Designing a minibinder against a bacterial tRNA methyltransferase

The starting design is a 71-residue minibinder that lays two helices across a mostly helical face of its target, a bacterial tRNA methyltransferase. The target chain may be just one domain of that protein.

Target sequence: MSNVKEKASGEIKIDDSVDLSGEVCPMTFVLTKMRLDELKPGQHLEVILPSGEPMRNVPISVKEEGHKILKVEKMGNMFRLIIEKS

Starting binder sequence: EEEDEELTEAEVATVIREFIKTVAAAYARFLRRARRRGRKSLSARETRRFVRLVRSAVRSFLRWLRRRLRR

Predicted starting complex, target first:
Amino acid sequence: MSNVKEKASGEIKIDDSVDLSGEVCPMTFVLTKMRLDELKPGQHLEVILPSGEPMRNVPISVKEEGHKILKVEKMGNMFRLIIEKS
Amino acid sequence: EEEDEELTEAEVATVIREFIKTVAAAYARFLRRARRRGRKSLSARETRRFVRLVRSAVRSFLRWLRRRLRR
């Protein structure tokens, strides 16, 4: 049985993208939740976060609601997350 | 960069204000979506989804805030 989480093409399709690199907690996890609400189960949100507190708290917040974090990619002083709407 | 530092009273007021603004922005976003579908207000289903979003956001916010309040 295949357990590969990536899309069939080897790339994760991004259904919506939000740049929160200029935001701080608690706004970062609230804004992330708002964008996830707009997606259907199985769709993917790309979020750009600054380092530090948002990177600790946003993952906690989205996992609390049952969503999955499929990818975390460091981009200089920022992080790119791909979150799957549950 | 801030860890789980205590917030001053003024900082607490500020983050509550920003949270309320963010929730209001979420409502505005729900309304824009409804308007694109030809409606002036949220349907019952859309209202239930907004309420669920607000409850989730409040839970996360209070959890975050409690870690930063004075004991």

Every structure and outcome here reflects a computational prediction, and none comes from a laboratory measurement.

The binder's first helix rests Phe19, Thr22 and Ala26 on a nonpolar patch formed by the target's Val30, Leu31 and Met34, then passes the acidic target residues Asp37 and Glu38. Its second helix runs from target Asp37, over Lys33 and Phe29, to Pro26, with arginines reaching toward the target's Glu53, Glu64 and Glu65. Each variant below makes one substitution in the template, meaning the best design so far, and is compared with it.

Would F61Y make the binder better? Probably not; predicted binding is worse. Binder Phe61, in the second helix, rests against target Pro26, and tyrosine does the same. The added hydroxyl may be costly to bury beside a nonpolar proline ring, though the contacts show no clear cause. The template keeps Phe61.

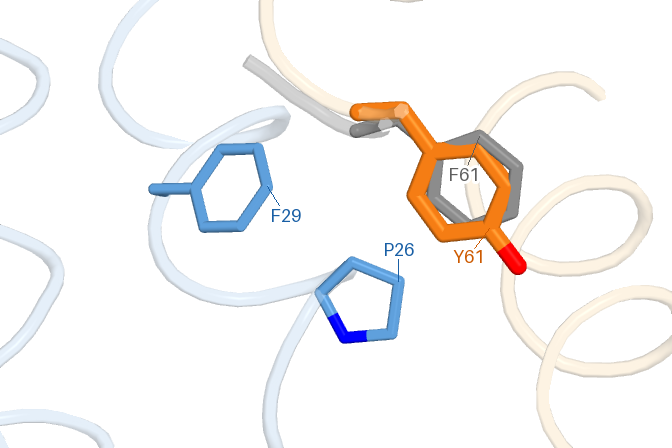
F61Y beside target Pro26 and Phe29, with the old side chain in gray, the new one in orange and target residues in blue. Each close-up shows one of several predicted models, with close polar atoms joined by dashes; the text follows the consensus of the predictions, so the two can differ.

What does S60L do to binding? It impairs it, in the model. Binder Ser60, in the second helix, lies against target Phe29 and hydrogen-bonds to target Lys33 and Ser61. Leucine touches Phe29 and Lys33, but its side chain cannot form those bonds. Extra nonpolar surface seems a poor exchange for a well-placed hydroxyl, and serine stays.

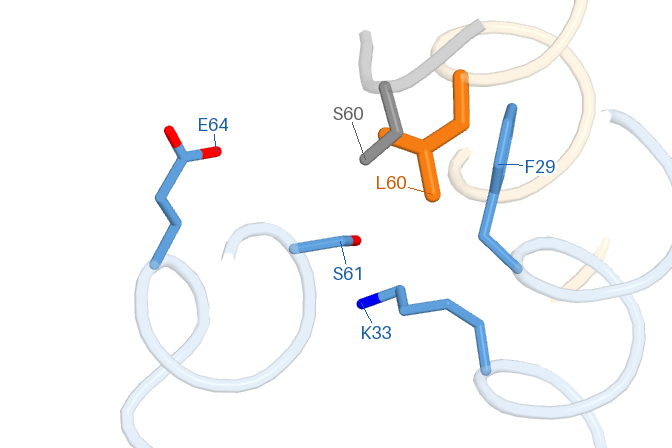
S60L among target Phe29, Lys33, Ser61 and Glu64.

Would R49Q disrupt binding to the target? Yes, binding is predicted to weaken. Binder Arg49, early in the second helix, forms a salt bridge with target Asp37 and a hydrogen bond to its backbone. Glutamine, shorter and uncharged, finds no lasting partner on the target, which probably explains the loss. Arg49 is retained.

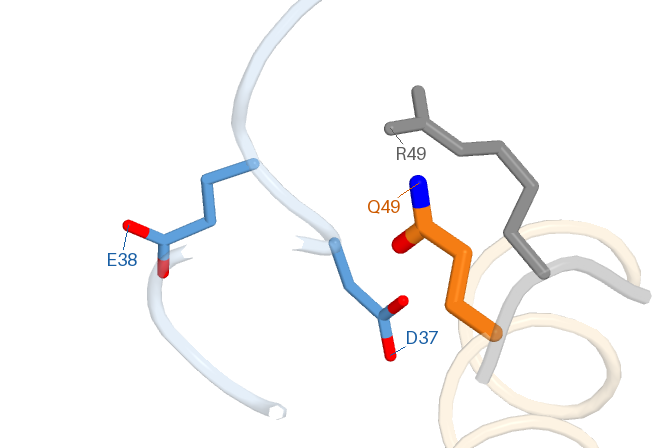
R49Q near target Asp37 and Glu38.

What is F61W likely to do to binding? It is expected to diminish it. Tryptophan still meets target Pro26, as phenylalanine does, but in the first helix binder Glu18 loses touch with target Met27, and binder Phe19 with target Val30. The larger ring may shift how the helices sit. With tyrosine also worse, the position appears to suit the smaller, wholly nonpolar ring, and the template is unchanged.

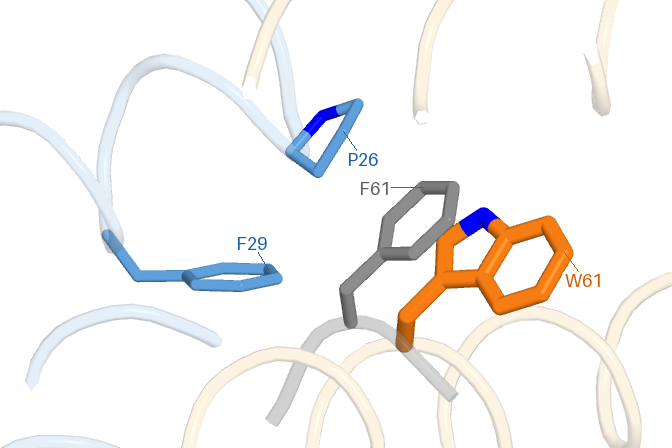
F61W beside target Pro26 and Phe29.

Is the F30Y variant worse at binding than the template? No, it is predicted to be far better. Binder Phe30, in the first helix, leans on target Asp37, offering a nonpolar ring to a charged group. Tyrosine keeps the ring and forms a hydrogen bond with that aspartate. Nearby packing shifts too: binder Thr22 exchanges target Leu31 for Met34, and binder Leu53 exchanges target Lys33 for Asp37. The same added hydroxyl that hurts at binder position 61 probably helps here because it has an acceptor. This variant becomes the template.

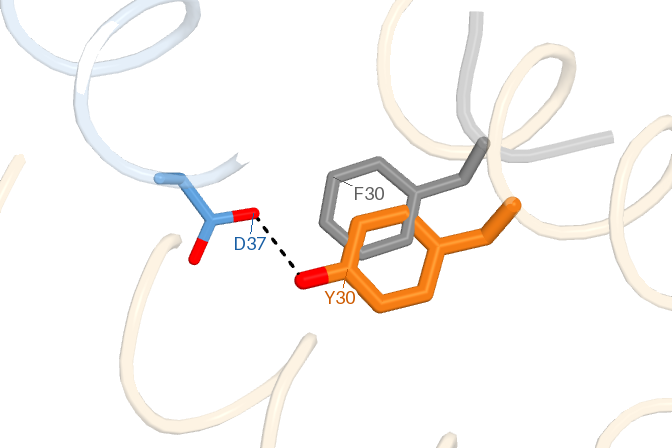
F30Y next to target Asp37.

Would A57L improve the binder? Probably, yes; computed binding is better. In the current template, binder Ala57 only grazes target Lys33 and Met34 from the middle of the second helix. Leucine reaches far enough to settle against target Val30 and Lys33, and binder Ser56 gains a backbone hydrogen bond with that lysine. Although binder Leu53 loses its contact with target Met34, the larger side chain plausibly fills space that alanine leaves open. Leu57 joins Tyr30 in the template.

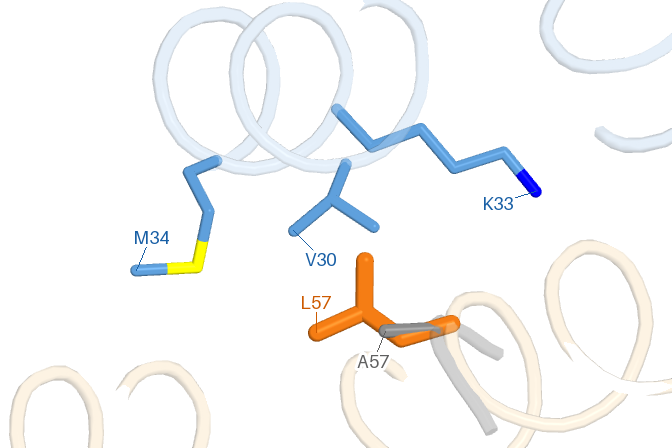
A57L with target Val30, Lys33 and Met34.

How does E5Y affect binding? It leaves predicted binding about the same. Binder Glu5, in the loop before the first helix, has no persistent contact with the target. Tyrosine hydrogen-bonds to target Glu53, while binder Asp4 loses both an unfavorable approach to that glutamate and a salt bridge with target Arg56. These changes may cancel, or contacts from a mobile loop may be worth little. The substitution is not carried forward.

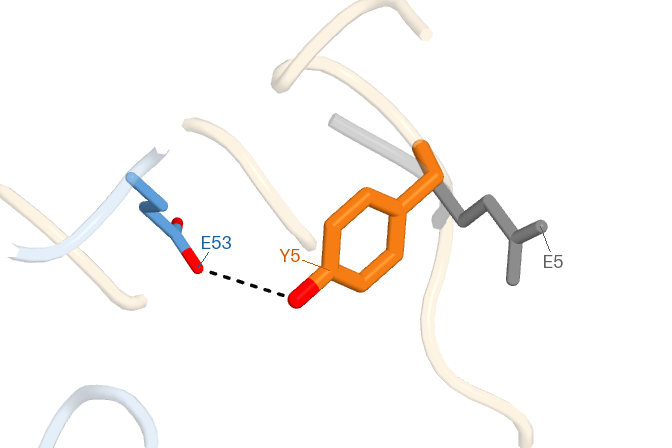
E5Y near target Glu53.

Would S56H disrupt binding? Yes, the modelled interaction is weaker. Binder Ser56, in the second helix, hydrogen-bonds to target Lys33 and Glu65 and also has the backbone bond with Lys33. Histidine remains against Glu65 but loses all of this bonding. Its ring is polar, yet presumably too large to put a donor or acceptor where serine does. The template keeps Ser56.

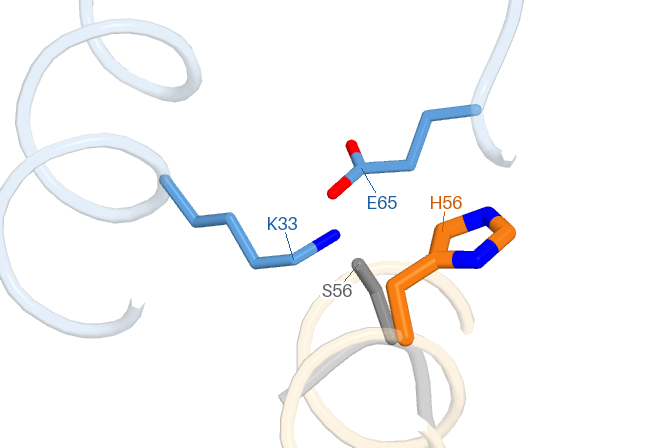
S56H with target Lys33 and Glu65.

What is E18R likely to do to binding? Next to nothing, by prediction. Binder Glu18, in the first helix, makes no stable target contact in this template. Arginine forms a salt bridge with target Glu23 and lies against target Met27. Why this brings no benefit is unclear, though a salt bridge at the edge of an interface often barely repays the water and mobility it costs. Glu18 stays.

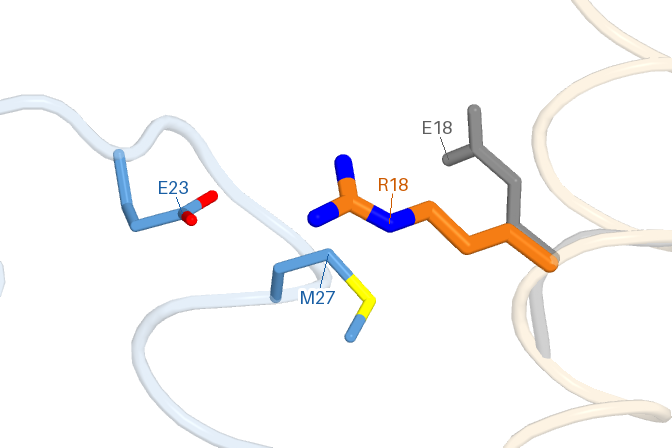
E18R near target Glu23 and Met27.

Does the W64V variant bind less well than the template? Yes, it is predicted to be far worse. Binder Trp64, late in the second helix, covers target Cys25, Pro26 and Phe29 and hydrogen-bonds to target Glu53. With valine, the binder can no longer be placed reliably on the target, so its new contacts are unknown. Valine has neither the broad ring nor its NH donor, which suggests that an anchor has been removed. Trp64 is retained.

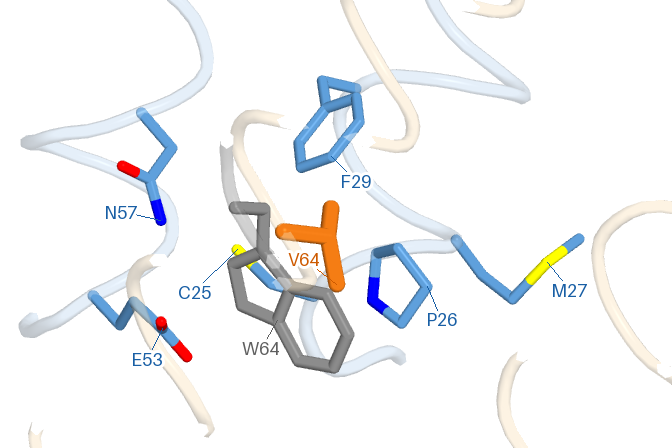
W64V overlaid on the template's pose, with target Cys25, Pro26, Met27, Phe29, Glu53 and Asn57.

Would L57E make the binder better? Probably not; computed binding is far worse. Binder Leu57 sits against target Val30 and Lys33, whereas the glutamate variant has no trustworthy bound arrangement. Pairing with the lysine might seem attractive, but the charge would probably be partly buried beside the valine. Taken with the gain from alanine to leucine, this points to a site that rewards nonpolar filling. Leu57 stays.

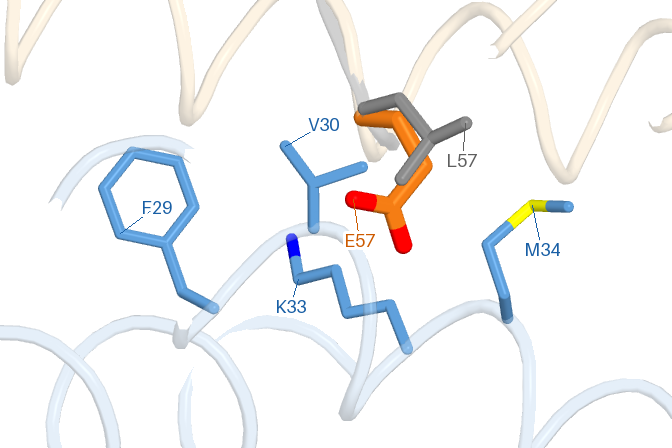
L57E overlaid on the template's pose, with target Phe29, Val30, Lys33 and Met34.

What does S60F do to binding? It severely impairs it, in the model. Phenylalanine touches target Phe29 and Ser61 but gives up the serine's hydrogen bonds to target Lys33 and Ser61. One turn away, binder Ser56 loses its backbone bond with target Lys33 and its packing against target Glu65, and binder Arg59 no longer rests on target Glu64. The ring seems to unsettle its neighbors as well as removing a useful hydroxyl. The template is unchanged.

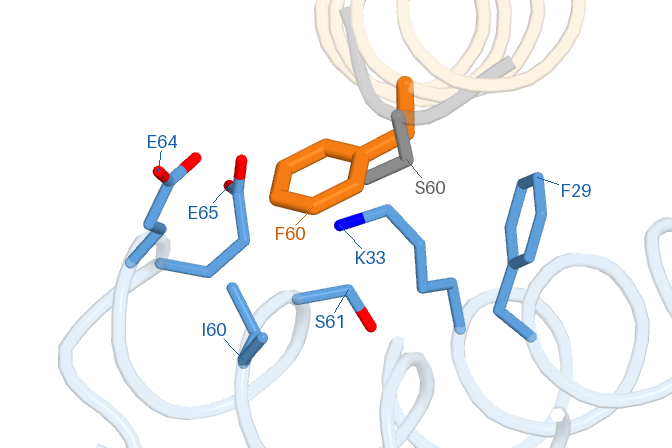
S60F among target Phe29, Lys33, Ile60, Ser61, Glu64 and Glu65.

Would R29H disturb binding to the target? Yes, binding is expected to suffer. Binder Arg29, in the first helix, lies along target Glu38 and forms a salt bridge with it. Histidine keeps the packing but offers a hydrogen bond in place of the bridge. Since histidine is mostly uncharged at neutral pH, the likely loss is the attraction between opposite charges. Arg29 is kept.

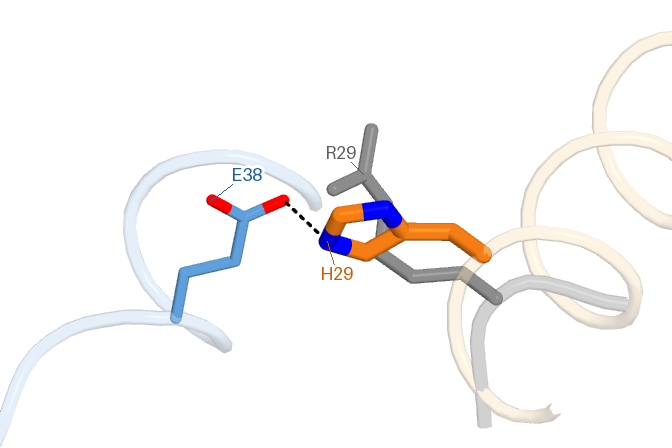
R29H next to target Glu38.

What effect is S60W likely to have? It is predicted to diminish binding greatly. Tryptophan spreads over target Phe29, Ile60, Ser61 and Glu64, and even hydrogen-bonds to Glu64. Yet the serine's bonds to target Lys33 and Ser61 disappear, as does the backbone bond between binder Ser56 and target Lys33. Leucine, phenylalanine and tryptophan all sacrifice the hydroxyl's bonds and all fare worse, so broader contact apparently cannot replace this close polar fit. Ser60 remains.

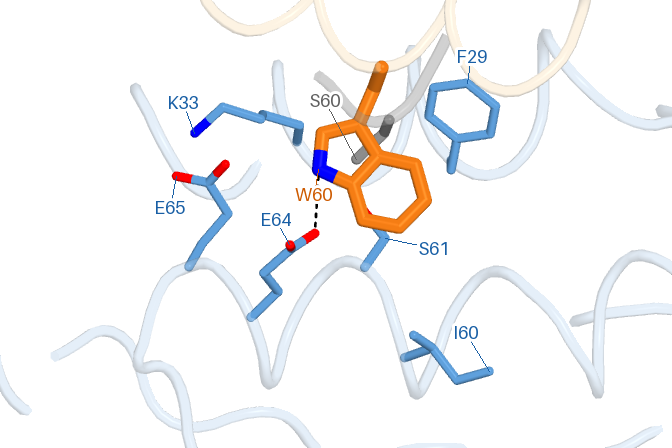
S60W among target Phe29, Lys33, Ile60, Ser61, Glu64 and Glu65.

Is the L53W variant a poorer binder than the template? Yes, its computed binding is far worse. Binder Leu53, in the second helix, rests on target Asp37. Tryptophan keeps that contact, reaches target Met34 and hydrogen-bonds to the backbone of target Lys33. These contacts do not account for the decline; crowding by the large ring is one possibility. The template keeps Leu53.

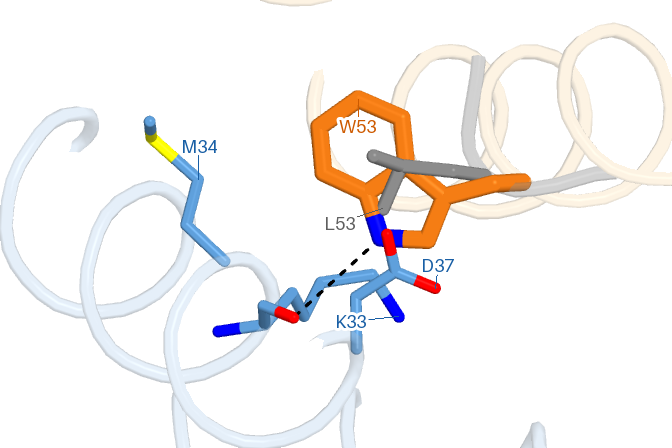
L53W with target Lys33, Met34 and Asp37.

Would V23I improve the binder? Probably not; predicted binding looks about the same. Neither valine nor isoleucine at this first-helix position makes lasting contact with the target. Binder Arg29 loses its packing against target Glu38, at no evident cost. A conservative substitution off the contact surface appears to be tolerated, and it is not carried forward.

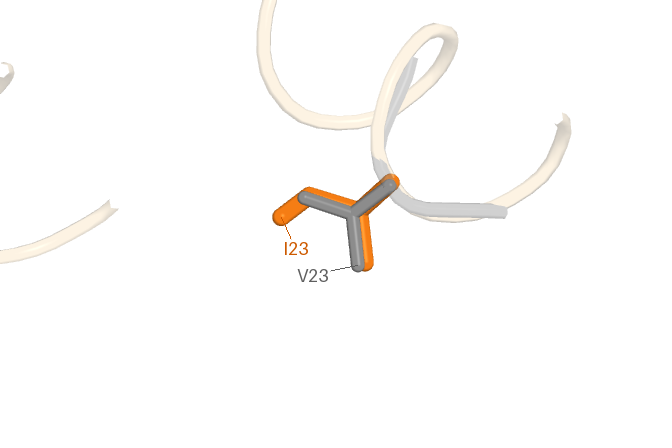
V23I in the binder, with no target residue close enough to be drawn.

The best design overall carries F30Y and A57L. It is predicted to bind far better than the starting design, and its interface is modelled with confidence.

Final binder sequence: EEEDEELTEAEVATVIREFIKTVAAAYARYLRRARRRGRKSLSARETRRFVRLVRSLVRSFLRWLRRRLRR

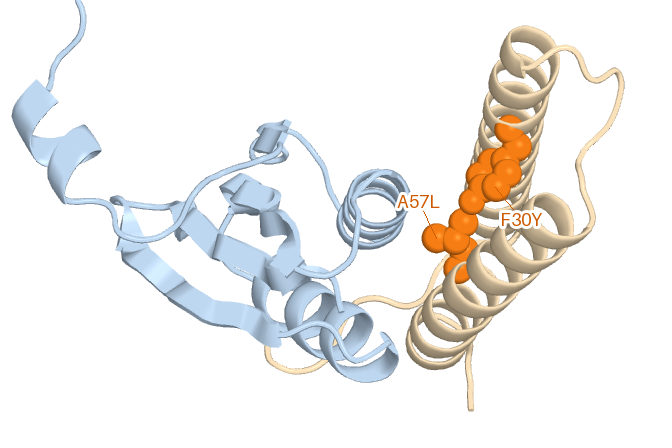
The whole final complex, with the target in pale blue, the binder in pale orange and the side chains changed by F30Y and A57L as orange spheres.

Against this target, the predictions favor nonpolar side chains fitted to the central surface. Binder position 64 needs a broad ring like tryptophan's over target Cys25, Pro26 and Phe29. Of the residues tried, phenylalanine does best at binder position 61, against target Pro26, and leucine at position 57, against target Val30 and Lys33. Beside them, the predictions favor small hydrogen-bonding serines at binder positions 56 and 60, which together engage target Lys33, Ser61 and Glu65. The target's acidic Asp37 and Glu38 are best met by donors and positive charge, supplied by binder Tyr30, Arg49 and Arg29.

The predictions argue against extra bulk at binder positions 53, 56, 60 and 61, a negative charge at 57, a small side chain at 64, and neutral replacements for the arginines at 29 and 49. New contacts from binder positions 5 and 18 bring no evident gain. Overall, they favor side chains matched in size and chemistry to their sites over those that simply touch more of the target.